# Fitting a minibinder to the ATP synthase epsilon chain

How does a helix grip a surface made largely of β-strands? On the epsilon chain of ATP synthase from Aliarcobacter butzleri, the site mixes valine, leucine, proline and tryptophan with serines, a histidine and charged residues. A binder has to cover the greasy parts without stranding polar groups away from water.

Target sequence: MDTIKLSIVTPNGEIFNDDVKTVTLPGKEGEFGVLPGHSSLVSSLTVGVIVIEKVDSTEAVAINWGHVKVDEKSVDVLADGAIALTAGKDSEIAKNIEAAKELVNSVKDSNISVAAVEAKINSFA

The starting minibinder, 86 residues long, meets this site with its first two helices: QLSDKQKANLAYYIRQQLIVIQELEEAIEEAEEEDGDEDEEEEYEELLDRYEDKAVKYFKKYPDVLTKLLPPEEVEVLREIARERQ

All structures and binding effects here come from computation, not from measurement. Each variant is built on the best design so far and compared with it.

## 1. E43→F

Binder E43, in helix 2, forms a salt bridge with target K28 and a hydrogen bond to the backbone of target S44. Relative to the starting design, E43→F is predicted to disfavor complex formation. The variant has no reliable bound pose and is dropped. A phenyl ring can make neither polar bond, so it probably suits this patch poorly.

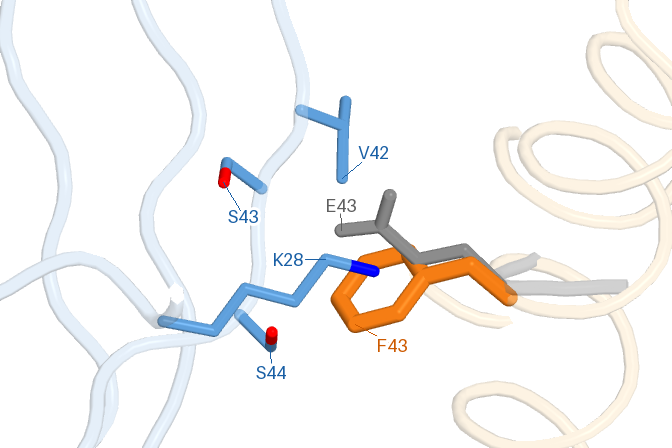
E43→F overlaid on the earlier design's pose near target K28 and S44, with the old side chain gray, the new one orange and target residues blue. These views use one predicted model apiece and draw its polar contacts as dashes; the discussion ignores those that don't recur across predictions.

## 2. Q17→Y/E23→M

In helix 1, Q17 grazes target L78, while E23 lies against target K69 and pairs with its charge. Together, the mutations appear unfavorable to predicted binding. No trustworthy pose emerges, so either could be responsible, and the starting design stays.

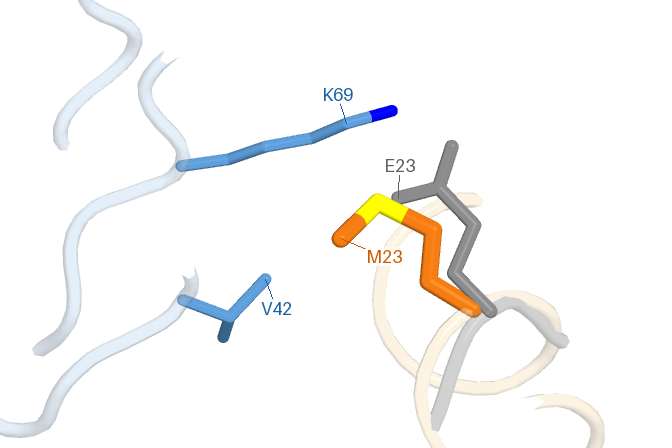
E23→M overlaid on the earlier design's pose, beside target V42 and K69.

## 3. Y51→M

Y51, in helix 2, rests on target W65 and H67, hydrogen bonding to H67 and to the backbones of H67 and L78. Y51→M is a large gain for predicted binding and is carried forward.

M51 keeps only the packing against H67. Elsewhere, binder L24 reaches target V42, and E46 replaces E43 as the partner of target K28. A slimmer, flexible side chain may let the helices settle better, outweighing the lost hydrogen bonds.

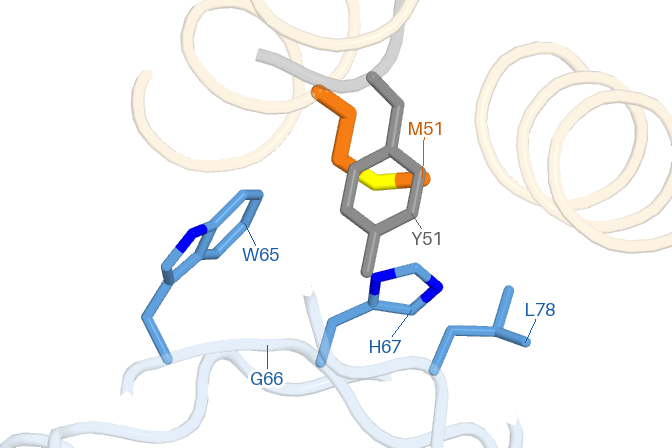
Y51→M among target W65, G66, H67 and L78.

## 4. Q16→K/K54→N

Q16, in helix 1, touches target L78. K54, in helix 2, lies on target W65 and forms a salt bridge with target D80. The computed verdict is strongly beneficial, and both mutations are kept.

K16 and N54 preserve the packing on L78 and W65, while binder K57 takes over the bridge to D80. That lysine may be better placed for the job, although the contacts say little about why the gain is so large or which mutation supplies it.

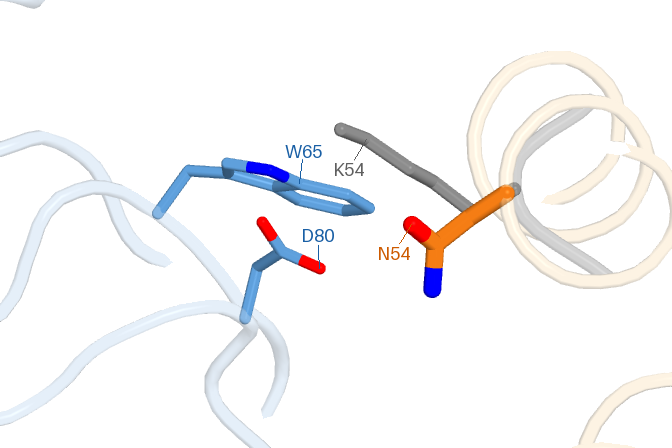
K54→N beside target W65 and D80.

## 5. Q17→L/L47→V/R50→E

Q17 only brushes target L78. In helix 2, L47 contacts target S44 and H67, and R50 lies on target W65. Relative to the best design so far, this set is predicted to favor complex formation, and all three mutations are adopted.

L17 packs against L78, and V47 against target S43. E50 hydrogen bonds to S44 and takes over from E46 in pairing with target K28. Binder K16 also reaches target V9, V20 shifts from target H67 to K69, and N54 gains a hydrogen bond to H67. Leucine against leucine and an acid beside lysine are both plausible contributors, but their effects are not separated.

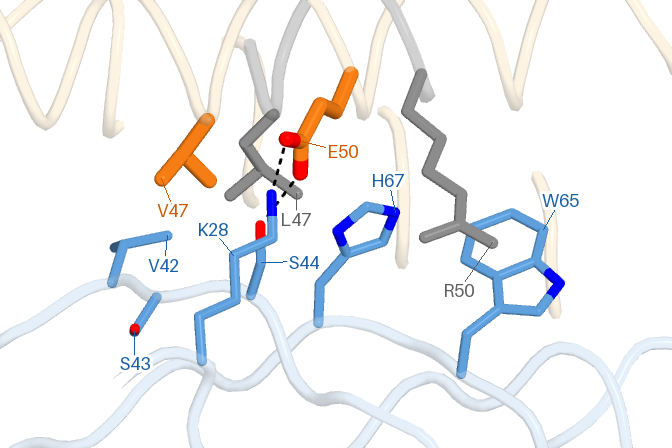
L47→V/R50→E with target K28, S43, S44, W65 and H67.

## 6. L10→F

L10, in helix 1, meets target P11 through a hydrogen bond between their backbones. In the model, L10→F is unfavorable to binding, so leucine stays. F10 keeps that bond and adds no contact, which leaves the loss unexplained.

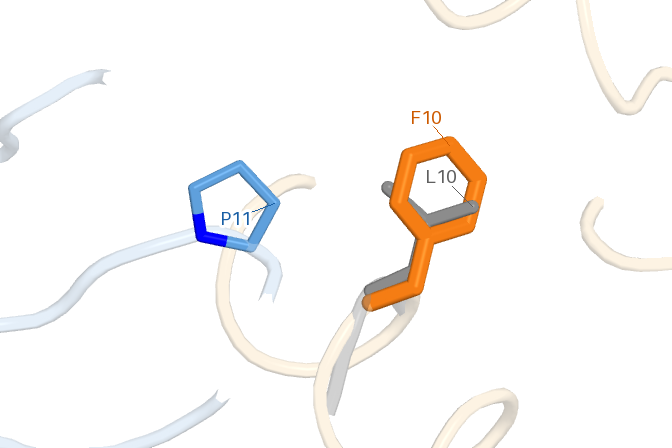
L10→F next to target P11.

## 7. N9→D

N9, in helix 1, sits against target N12 and G13 and hydrogen bonds to the N12 backbone. N9→D is predicted to be binding-neutral and is not adopted.

D9 retains the packing without the hydrogen bond, suggesting that this bond is worth little. Target H67 also switches its hydrogen bond from binder N54 to E50.

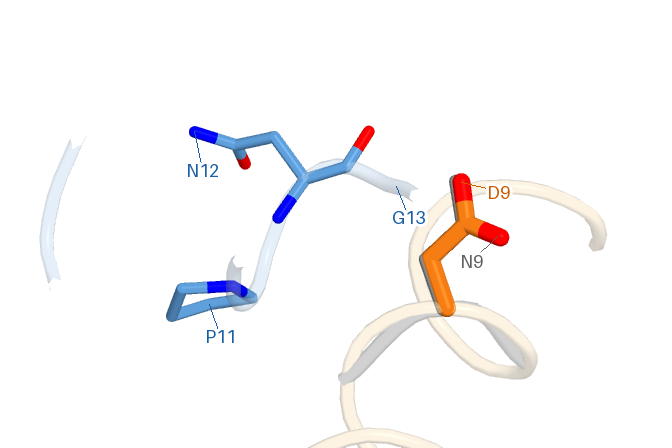
N9→D beside target P11, N12 and G13.

## 8. Y58→F

Y58, in helix 2, covers target P11 and hydrogen bonds to target D80. The computed verdict on Y58→F is inconsequential, and tyrosine remains.

F58 still covers P11, so the hydroxyl seems dispensable, perhaps because binder K57 already serves D80. Binder V47 loses touch with target S43, and H67 again turns to E50.

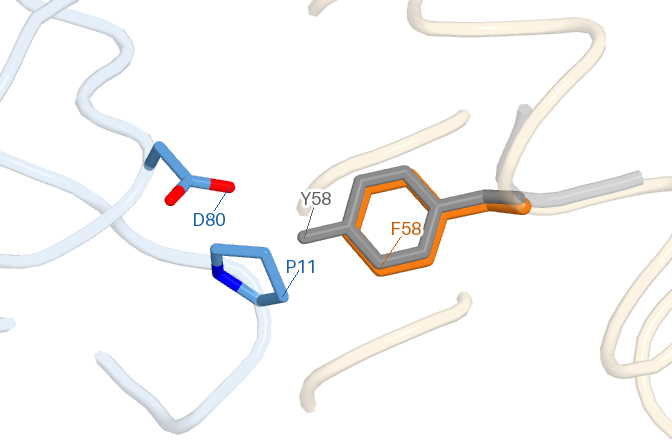
Y58→F with target P11 and D80.

## 9. N9→L

This mutation puts a hydrocarbon in place of the amide that bonds to the backbone of target N12. N9→L seems to leave predicted complex formation unaffected, and N9 is retained. L9 lies against N12 and G13 just as aspartate did, so this position apparently accepts quite different chemistries.

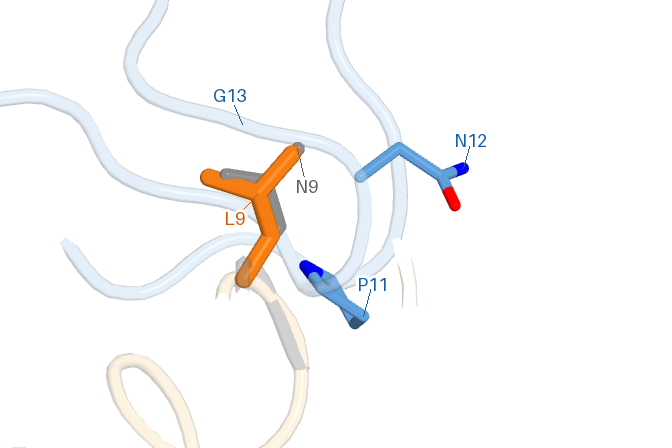
N9→L beside target P11, N12 and G13.

## 10. L10→F/I28→V/Y58→K

L10 bonds to target P11 through its backbone, I28 in helix 1 has no lasting target contact, and Y58 touches target P11 and D80. The combination appears inconsequential for predicted binding and is set aside.

K58 leaves P11 and takes the D80 salt bridge from K57. F10 keeps the backbone bond and now packs on P11, while V28 stays off the target. One ring may be standing in for another, which could explain why F10 is tolerated here but not alone.

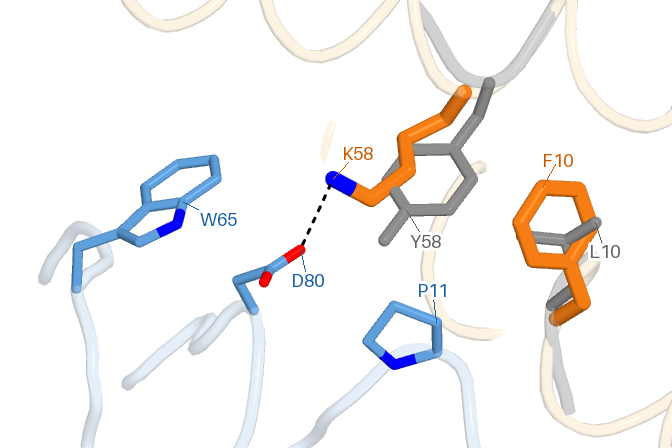
L10→F/Y58→K around target P11, W65 and D80.

## 11. Y13→M

Y13, in helix 1, nestles among target V9, T10, P11, L78 and A79. Y13→M is a large loss for predicted binding, so tyrosine is kept.

M13 touches the same residues, but their surroundings shift. Binder L10 gains packing on target P11 and Y58 on W65, while K16 leaves V9, E23 stops packing on K69, and the K57 bridge to D80 breaks. Tyrosine's rigid, hydroxyl-tipped ring probably seats the binder in a way methionine cannot.

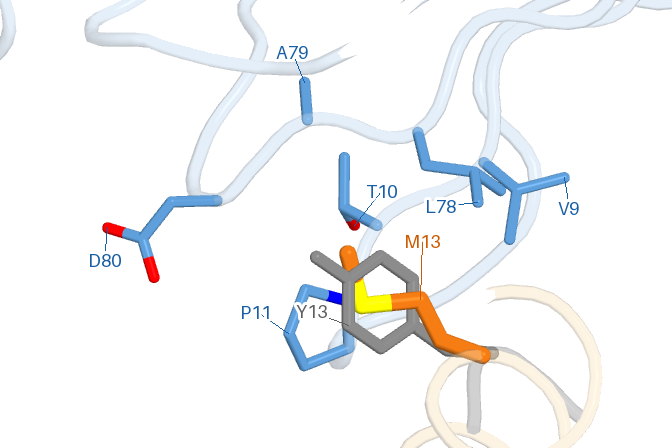
Y13→M among target V9, T10, P11, L78, A79 and D80.

## 12. L10→F/V20→M/A82→V

L10 has its backbone bond to target P11, V20 in helix 1 contacts target V42 and K69, and A82 in helix 4 makes no stable target contact. The computed verdict is detrimental, and the variant is discarded.

M20 leaves V42 and spreads over target V68, K69, D76 and L78, while the contacts at 10 and 82 are unchanged. Since L10→F alone is also predicted to hurt, the loss cannot be pinned on methionine.

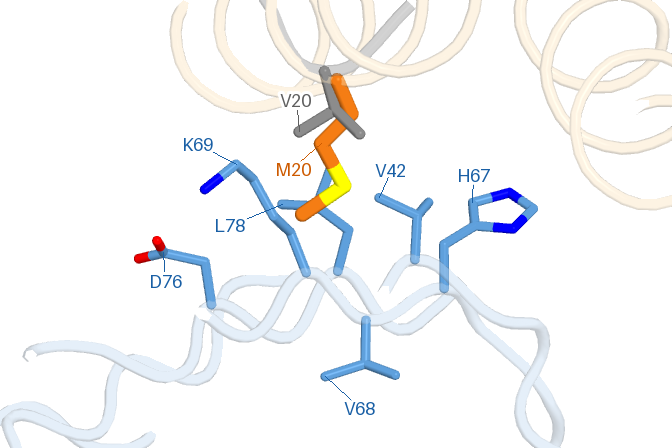
V20→M with target V42, V68, K69, D76 and L78.

## 13. E23→Q

E23 leans on target K69 and forms a salt bridge with it. Removing the charge with E23→Q is predicted to leave complex formation much as it was, and glutamate stays.

Q23 hardly reaches K69, and target H67 trades N54 for E50. The salt bridge may add little because water competes for both charges. This also cautions against blaming variant 2 on the lost charge alone.

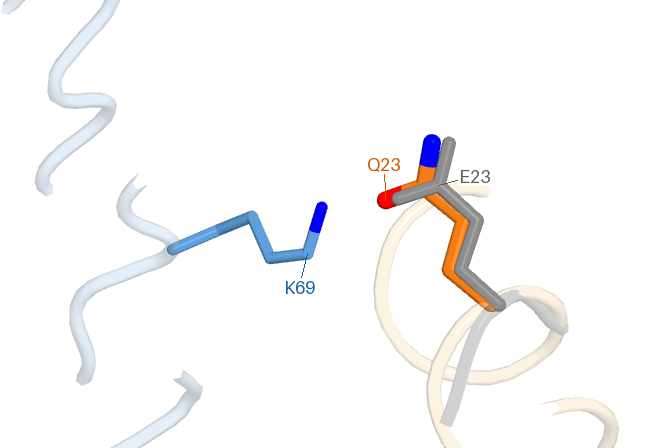
E23→Q next to target K69.

## 14. L10→G/Y13→F/E50→A

L10 bonds to the target P11 backbone, Y13 fills the patch between target V9 and A79, and E50 engages target K28 and S44. In the model, these mutations are strongly unfavorable to binding, and none is kept.

G10 and F13 preserve the old contacts, and binder Y58 gains packing on target W65. A50 loses both polar bonds and only skims S44 and H67. Those lost bonds, the missing tyrosine hydroxyl or glycine's tendency to loosen a helix could each contribute.

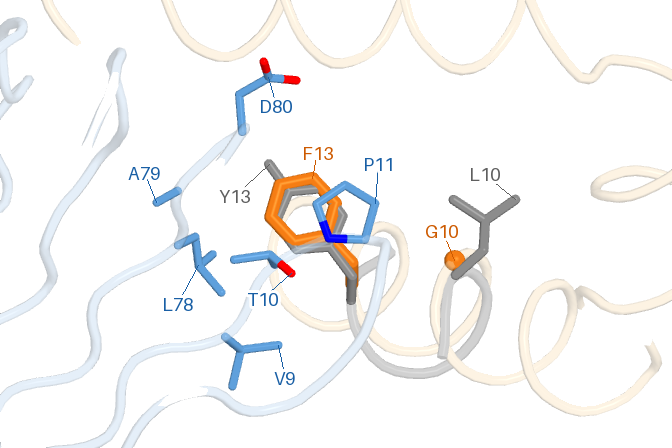
L10→G/Y13→F with target V9, T10, P11, L78 and A79.

## 15. N9→D/K61→R

N9 contacts target N12 and G13, whereas K61 in helix 2 has no persistent partner on the target. The pair is computed to be binding-neutral and is not carried forward. D9 behaves as it did alone, including the H67 switch, and R61 stays clear of the target, which probably explains the lack of effect.

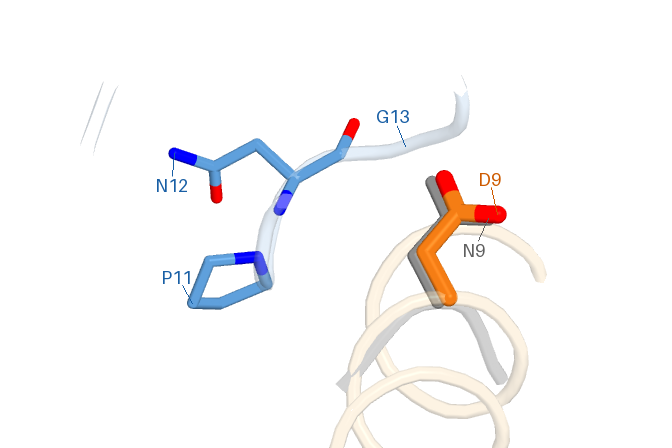
N9→D near target P11, N12 and G13.

## 16. N9→D/Y12→H

Alongside N9 at the target's N12 loop, binder Y12 rests on target V9. The predicted effect of this pair is negligible, so the design is unchanged.

D9 again packs without its hydrogen bond, and H12 keeps the V9 contact, suggesting that a smaller ring suffices. The H67 switch to E50 recurs and looks like an exchange between similarly good arrangements.

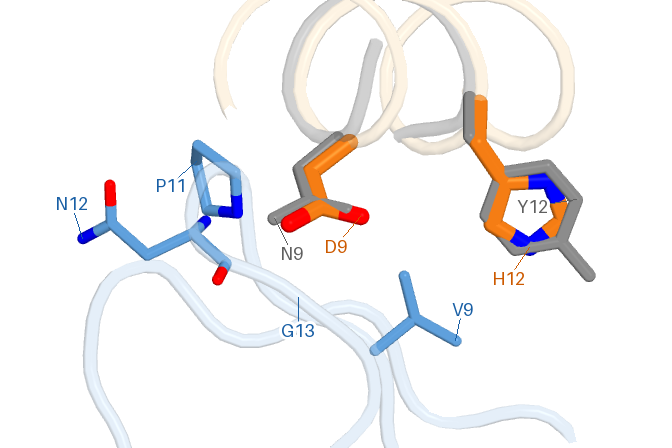
N9→D/Y12→H with target V9, P11, N12 and G13.

## 17. Y44→Q

Y44, in helix 2, lies against target V42. Relative to the best design so far, Y44→Q seems to leave predicted complex formation unaffected and is not adopted.

Q44 holds no steady target contact, and H67 once more pairs with E50. The ring may be redundant because binder V20 and L24 also cover V42.

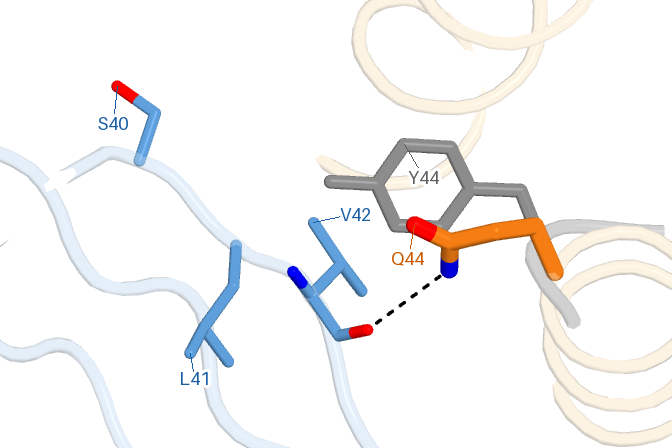
Y44→Q near target S40, L41 and V42.

## What this target wants from a binder

The best design overall is variant 5, which carries Q16→K/Q17→L/L47→V/R50→E/Y51→M/K54→N. It has a confidently modelled interface and is predicted to bind far better than the start.

Final sequence: QLSDKQKANLAYYIRKLLIVIQELEEAIEEAEEEDGDEDEEEEYEEVLDEMEDNAVKYFKKYPDVLTKLLPPEEVEVLREIARERQ

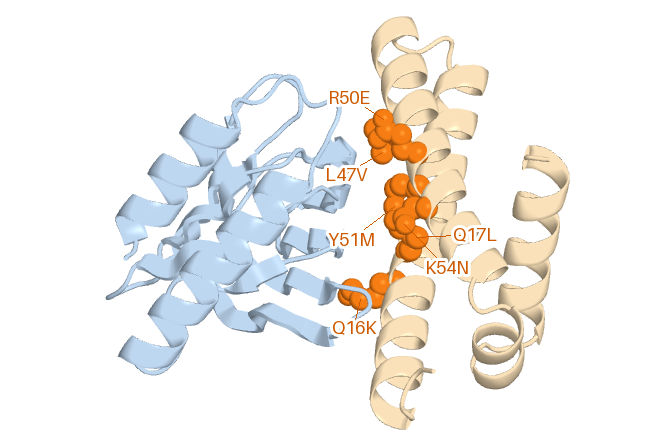
The final complex, with the target pale blue, the binder pale orange and side chains that differ from the start as orange spheres.

On helix 1, the predictions favor tyrosine at 13, set among target V9, P11 and L78. Around it, K16 and L17 cover L78, and V20 and L24 cover V42. On helix 2, they favor methionine over tyrosine at 51, against target H67. They also favor a compact V47, an acidic E50 facing target K28 and S44, and a neutral N54 by W65, with K57 pairing with D80. The mutations at 16, 17, 47, 50 and 54 have support only as groups.

The predictions tolerate varied side chains at 9, histidine at 12, glutamine at 23 or 44, and phenylalanine at 58. They argue against methionine at 13, phenylalanine alone at 10 and, in the starting design, phenylalanine in place of the acid at 43. Overall, they favor close nonpolar fit along the strands and opposite charges near K28 and D80, while several individual hydrogen bonds appear expendable.